A histidine sits on a helix of the target, a ferritin/DPS domain-containing protein, with valines nearby and a ring that can either pack against a side chain or share a hydrogen bond. Facing it is a 63-residue helical minibinder.

Target sequence: MKYGKTKEVLNQLVADLSQLAMVVHQTHWYMRGTNFLKLHPLMDEWMDDLNDQLDEISERLITLDGSPYSTLTEMAEQTGISDEKGSFAKTTPERLAILAKDYRYLAGVYQHGIEVSDVEKDFSTQDIFIGFKTATEKRLWMIQAELNSAPEID

Starting binder: QTVTVDEFIEIVRRELGDDPFILRMARLRFVARYGEPAPAESAARELEILRESAVRHGVLPPR

All structures and binding effects here are computed, so experiments might tell a different story. Each round mutates the parent, the best binder so far, and only a variant that outranks the parent replaces it.

## Round 1: Phe21 and Arg24

Problem: The binder's Phe21 rests against target His112 and Val116, while its Arg24 meets His112 and forms a salt bridge with target Glu115. What do isoleucine in place of Phe21 and methionine in place of Arg24 do to the strength of the complex?

Solution: Nothing notable is predicted, and the parent stays. The binder shifts its pose, with Ile21 against target Glu8, Val9 and Gln12, and Met24 against target Val109 and His112. The new packing may offset what is lost.

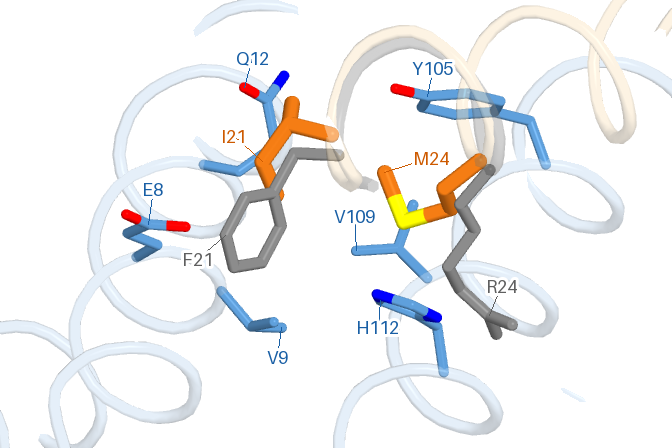
Isoleucine in place of Phe21 and methionine in place of Arg24 near target Val9 and His112, with the old binder laid onto the new pose (old side chains gray, new orange, target blue). Only one of the repeated predictions is pictured each time, with dashes for its possible hydrogen bonds; the text goes by what most predictions agree on, which may be fewer bonds.

## Round 2: Arg33

Problem: The binder's Arg33 hydrogen-bonds to the backbone of target Ala76 and Thr79, and its own backbone bonds to target Gly80 and Ser82. With methionine in place of Arg33, does the binder hold on any differently?

Solution: Yes, it is predicted to lose hold. No reliable pose emerges, but methionine cannot donate arginine's side-chain hydrogen bonds, which is the likely cost.

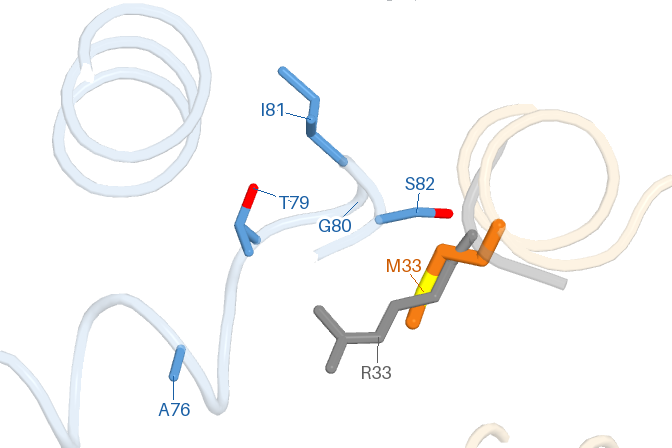
Methionine in place of Arg33, beside target Ala76, Thr79 and Gly80.

## Round 3: His57

Problem: His57, on the binder's third helix, lies against target Lys5 and Glu8. Could tryptophan in place of His57 cost the binder some grip?

Solution: No, the modelled grip stays about as before, and the parent is kept. Tryptophan only grazes target Gly4 and Glu8, so its larger ring seems to add little useful surface.

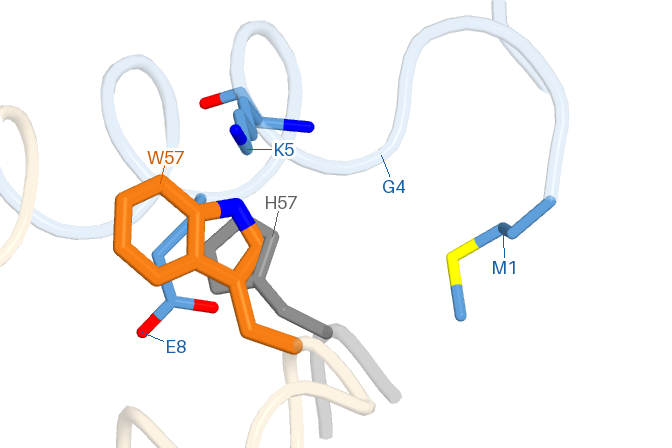
Tryptophan in place of His57, near target Gly4, Lys5 and Glu8.

## Round 4: Arg29

Problem: Arg29, on the binder's second helix, hydrogen-bonds to target Gln12 and the backbone of target Gln78. Does threonine in place of Arg29 weaken the interaction?

Solution: Yes, the predicted interaction is far weaker. The variant cannot be placed with confidence, but threonine is probably too short to span those partners.

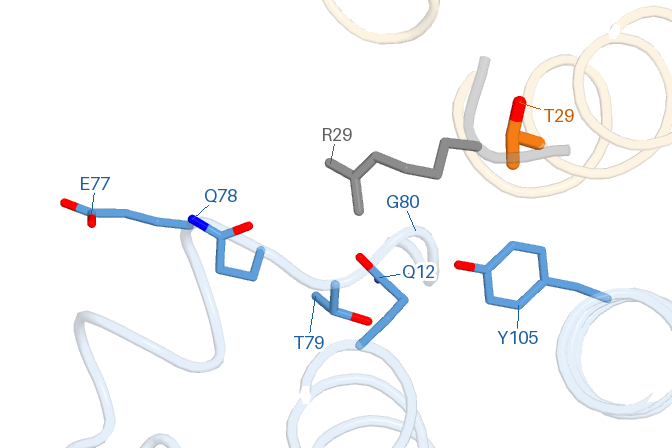
Threonine in place of Arg29, with target Gln12 and Gln78.

## Round 5: Arg29 and His57

Problem: The binder's Arg29 links target Gln12 and Gln78, and its His57 touches target Lys5 and Glu8. How do glutamate in place of Arg29 and arginine in place of His57 look for binding?

Solution: Very poor: computed binding deteriorates sharply, and the pose is uncertain. Glutamate reverses the charge at position 29 and removes its hydrogen-bond donors, a plausible cause, although the two mutations cannot be separated here.

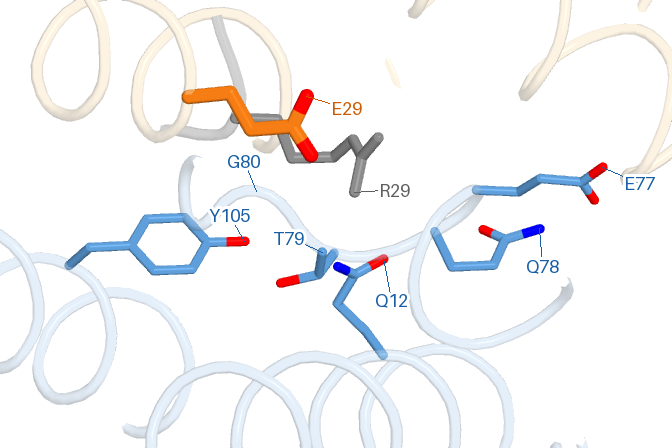
Glutamate in place of Arg29, with target Gln12, Glu77 and Gln78.

## Round 6: Arg24

Problem: The binder's Arg24 leans on target His112 and pairs with target Glu115. What does serine in place of Arg24 do to the strength of the complex?

Solution: Nothing notable, by prediction, so the parent keeps arginine. Serine loses the salt bridge and scarcely reaches His112. The bridge apparently contributes little, as is common when water competes for the charges.

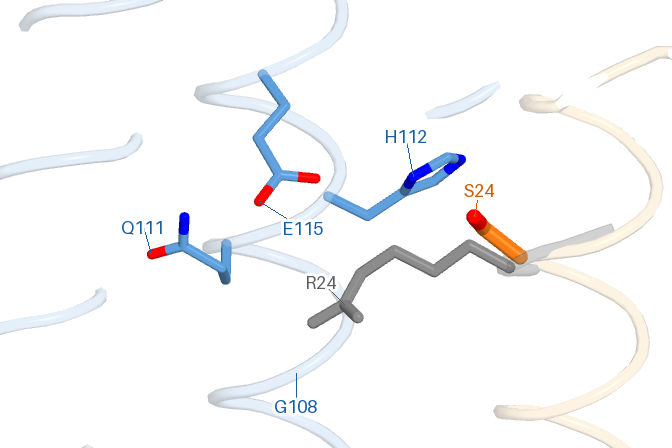
Serine in place of Arg24, near target His112 and Glu115.

## Round 7: Arg33

Problem: The binder's Arg33 bonds to the target backbone at Ala76 and Thr79, where a helix runs into a loop. If we put glutamate in place of Arg33, does the binder hold on any differently?

Solution: Yes, its computed hold is weaker. No dependable pose shows why, but backbone carbonyl oxygens need donors, and glutamate, like methionine, offers none from its side chain.

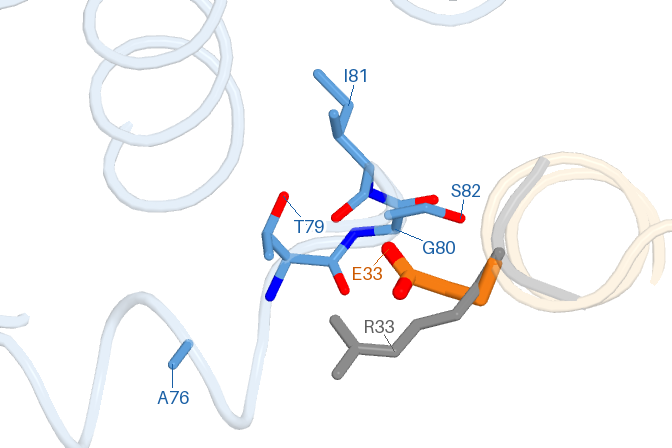
Glutamate in place of Arg33, laid onto the parent's pose beside target Ala76 and Thr79.

## Round 8: Phe21 and Leu28

Problem: The binder's Phe21 contacts target His112 and Val116, and its Leu28 covers target Gly108. Could tyrosine in place of Phe21 and lysine in place of Leu28 cost some grip?

Solution: Yes, the predicted grip loosens greatly, leaving no trustworthy pose. A hydroxyl and a charge may be costly to bury where nonpolar side chains sat, and either mutation could be responsible.

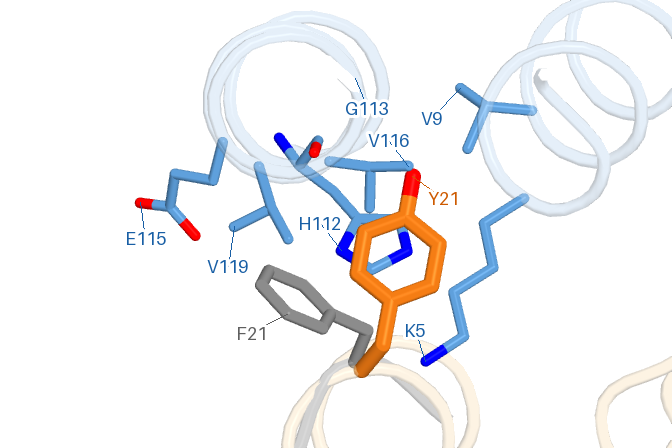
Tyrosine in place of Phe21, laid onto the parent's pose near target His112 and Val116.

## Round 9: Ala32

Problem: The binder's Ala32 nestles against target Tyr105, and its backbone hydrogen-bonds to target Lys101. Does threonine in place of Ala32 weaken the interaction?

Solution: Yes, the modelled interaction weakens. The new contacts are uncertain, but a branched side chain may crowd a spot where the binder's backbone comes close to the target.

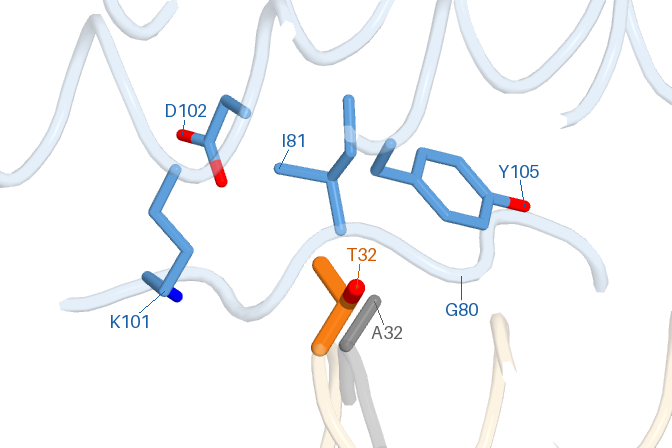
Threonine in place of Ala32, among target Gly80, Lys101 and Tyr105.

## Round 10: Ala54

Problem: Ala54, on the binder's third helix, makes no lasting contact with the target. How does leucine in place of Ala54 look for binding?

Solution: Very promising: predicted binding improves greatly, and this variant becomes the parent. Leu54 reaches target Glu8, whose side-chain carbons offer a packing surface despite its charged tip.

Elsewhere, binder Arg56 trades its salt bridge with Glu8 for contact with target Tyr69 and a hydrogen bond to the backbone of target Ser67. Binder Arg29 gains a bond to target Gln78, while binder His57 leaves target Lys5. Leucine probably fills a gap and helps seat the helix.

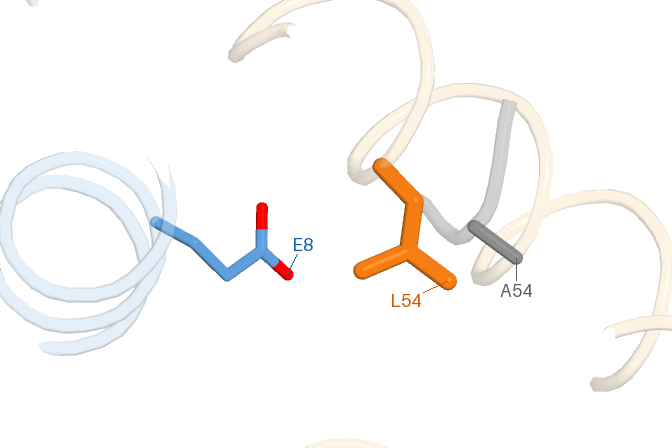
Leucine in place of Ala54, next to target Glu8.

## Round 11: Ala32 and Ser42

Problem: The binder's Ala32 now touches target Gly80 and Tyr105 and bonds through its backbone to target Lys101. Its Ser42 has no consistent target partner. What do glycine in place of Ala32 and glutamine in place of Ser42 do to the strength of the complex?

Solution: They are predicted to strengthen it, and both pass into the parent. Gly32 keeps the backbone bond but gives up the packing, and Gln42 makes no steady contact. Binder Met25 gains target Val9, while binder Val59 loses target Gly4. Glycine may allow a closer fit, or glutamine may stabilize the third helix; neither can be credited alone.

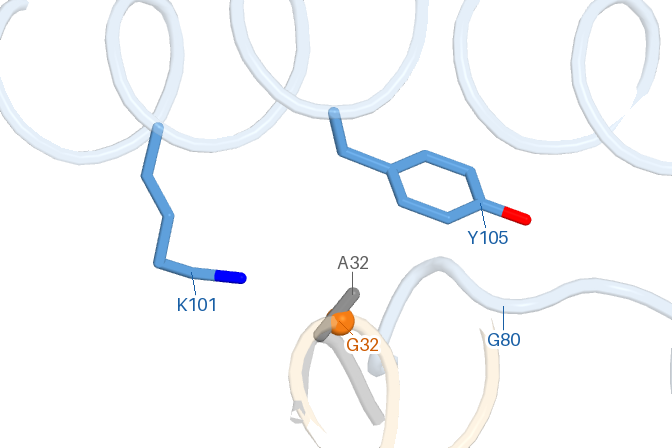
Glycine in place of Ala32, with target Gly80, Lys101 and Tyr105.

## Round 12: Arg24

Problem: The binder's Arg24 still meets target His112 and Glu115. With serine in place of Arg24 in this parent, does the binder hold on any differently?

Solution: Yes, it is expected to hold on better, and serine is carried forward. Ser24 again only brushes His112. Binder Val59 regains target Gly4, binder Met25 loses target Val9, and binder Arg33 loses a bond to the backbone of target Glu77. These contacts do not explain the gain, but the contrast with round 6 suggests that a mutation's effect depends on the surrounding sequence.

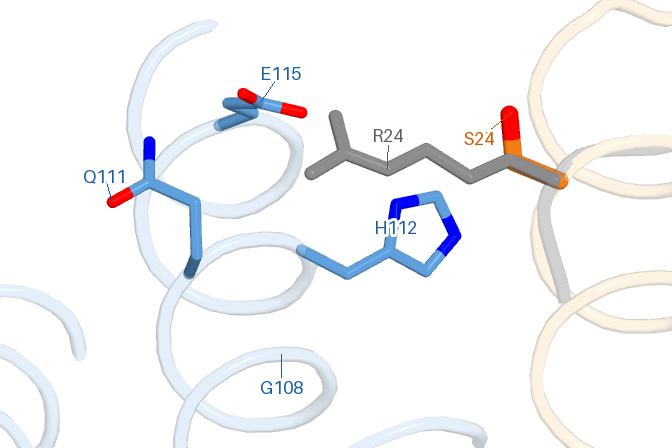
Serine in place of Arg24, with target Gln111, His112 and Glu115.

## Round 13: Asp19

Problem: Asp19, in a binder loop, forms a salt bridge with target Lys5. Could leucine in place of Asp19 cost the binder some grip?

Solution: Yes, the computed grip is far looser, with no convincing pose. Leucine cannot pair with lysine's charge, and losing aspartate may also unsettle the turn into the second helix.

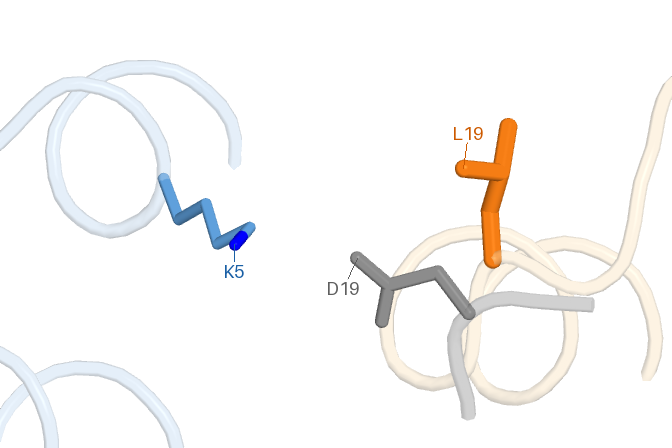
Leucine in place of Asp19, near target Lys5.

## Round 14: Phe21 and Arg56

Problem: The binder's Phe21 now sits among target Lys5, Glu8, Val9, His112 and Val116. Its Arg56 contacts target Ser67 and Tyr69 and forms a salt bridge with target Glu74. Do isoleucine in place of Phe21 and methionine in place of Arg56 weaken the interaction?

Solution: Yes, the predicted interaction weakens. Ile21 loses Glu8 and Val9 while reaching target Val119, and Met56 retains only Tyr69. Binder His57 also loses a hydrogen bond to Glu8. Since Ile21 is tolerated in round 1, arginine's lost polar contacts may matter more, though neither round isolates a mutation.

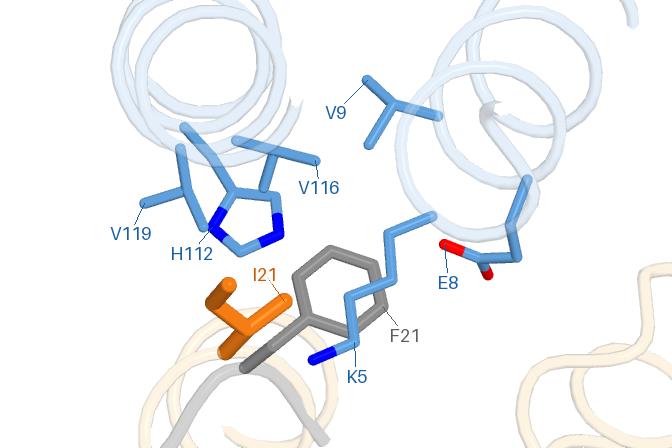
Isoleucine in place of Phe21, among target Lys5, His112, Val116 and Val119.

## Round 15: Arg29

Problem: The binder's Arg29 lies along target Gln12 and hydrogen-bonds to both it and target Gln78. How does leucine in place of Arg29 look for binding?

Solution: Very poor; modelled binding falls steeply. Leucine still touches Gln12 but makes neither hydrogen bond. As with threonine and glutamate, what seems to be missing is a long side chain tipped with donors.

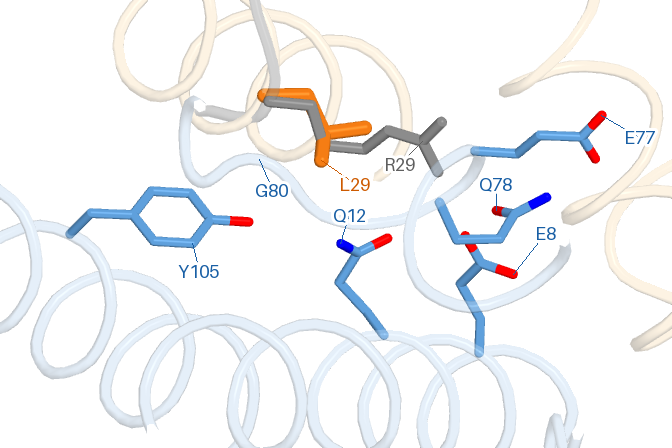
Leucine in place of Arg29, near target Gln12 and Gln78.

## Round 16: Met25 and Leu28

Problem: The binder's Met25 presses against target Gln12 and His112, and its Leu28 against target Gly108 and His112. What do valine in place of Met25 and isoleucine in place of Leu28 do to the strength of the complex?

Solution: They weaken it greatly in the prediction. Val25 hardly reaches target Glu8 and His112, Ile28 exchanges Gly108 for target Tyr105, and binder Leu54 and His57 lose their packing and hydrogen bond, respectively, with Glu8. Both replacements are hydrophobic but branch near the backbone, which may spoil the fit and strain the helix. Either could dominate.

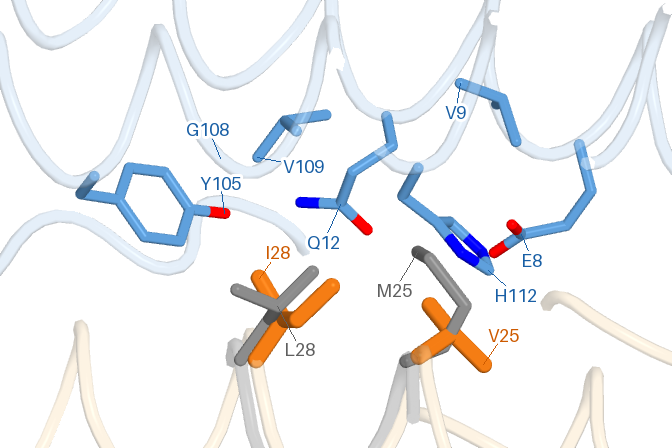
Valine in place of Met25 and isoleucine in place of Leu28, with target Gln12, Tyr105, Gly108 and His112.

## Round 17: Arg29 and Arg33

Problem: The binder's Arg29 bonds to target Gln12 and Gln78, and its Arg33 to the backbone of target Ala76 and Thr79. With asparagine in place of Arg29 and glutamate in place of Arg33, does the binder hold on any differently?

Solution: Yes, its predicted hold is far weaker, and its pose is unresolved. Asparagine can donate hydrogen bonds but probably lacks the reach, while glutamate is already unfavorable alone in round 7.

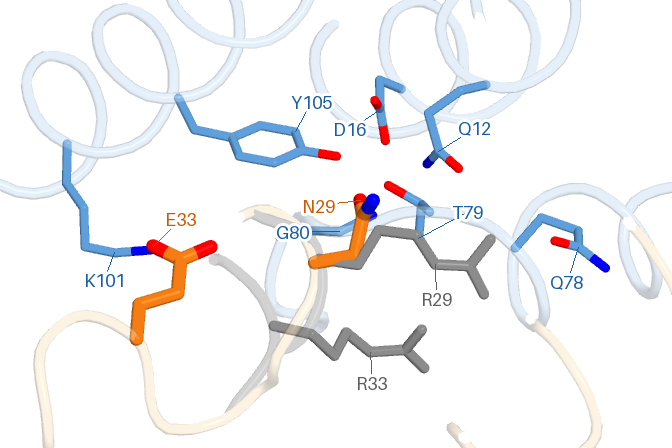
Asparagine in place of Arg29 and glutamate in place of Arg33, laid onto the parent's pose near target Gln12, Gln78 and Thr79.

## Round 18: Gly32

Problem: The backbone of binder Gly32 hydrogen-bonds to target Ser82 and Lys101. Could tyrosine in place of Gly32 cost the binder some grip?

Solution: Yes, the modelled grip loosens severely. Tyrosine keeps both bonds and adds packing against target Lys101 and Tyr105, but binder Leu28 loses target Gly108. The ring may prop the helices apart, consistent with the crowding suspected for threonine.

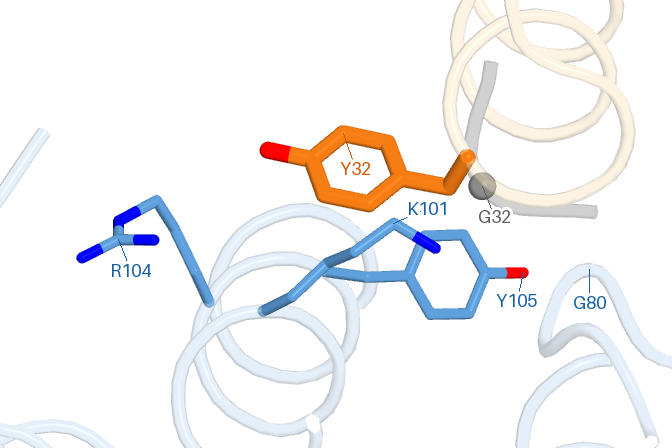
Tyrosine in place of Gly32, beside target Lys101 and Tyr105.

## What the target asks of a binder

The best design is the round 12 variant, which carries Ser24, Gly32, Gln42 and Leu54. It is predicted to bind far better than the start, with a confidently modelled interface.

Final binder: QTVTVDEFIEIVRRELGDDPFILSMARLRFVGRYGEPAPAEQAARELEILRESLVRHGVLPPR

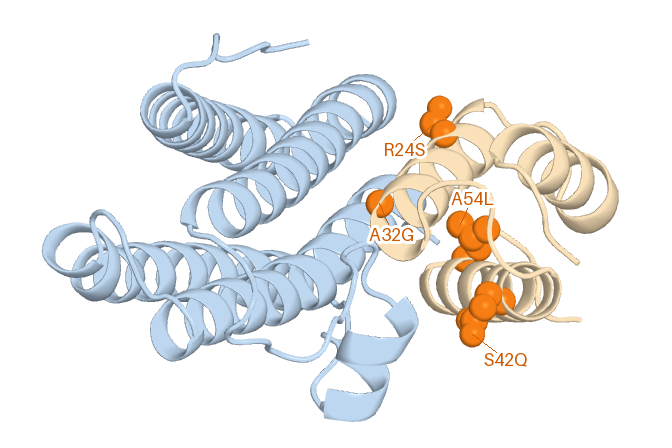
The final complex, with the target pale blue, the binder pale orange and side chains that differ from the start as orange spheres.

On the binder's second helix, the predictions favor long hydrogen-bond donors: Arg29 for target Gln12 and Gln78, and Arg33 for the target backbone at Ala76 and Thr79. They also favor acidic Asp19 in the preceding loop, opposite target Lys5. Binder Phe21, Met25 and Leu28 supply nonpolar packing around target His112, although the evidence for them comes from paired mutations.

On the third helix, the predictions favor Leu54 against target Glu8 and, less certainly, Arg56 toward target Ser67, Tyr69 and Glu74. Binder position 32 does best small, and position 24 needs no salt bridge. The changes to avoid, by these predictions, are bulk at 32, loss of the arginine at 29 or 33, a hydrophobic residue at 19, and polar or beta-branched pairs of replacements that involve Leu28.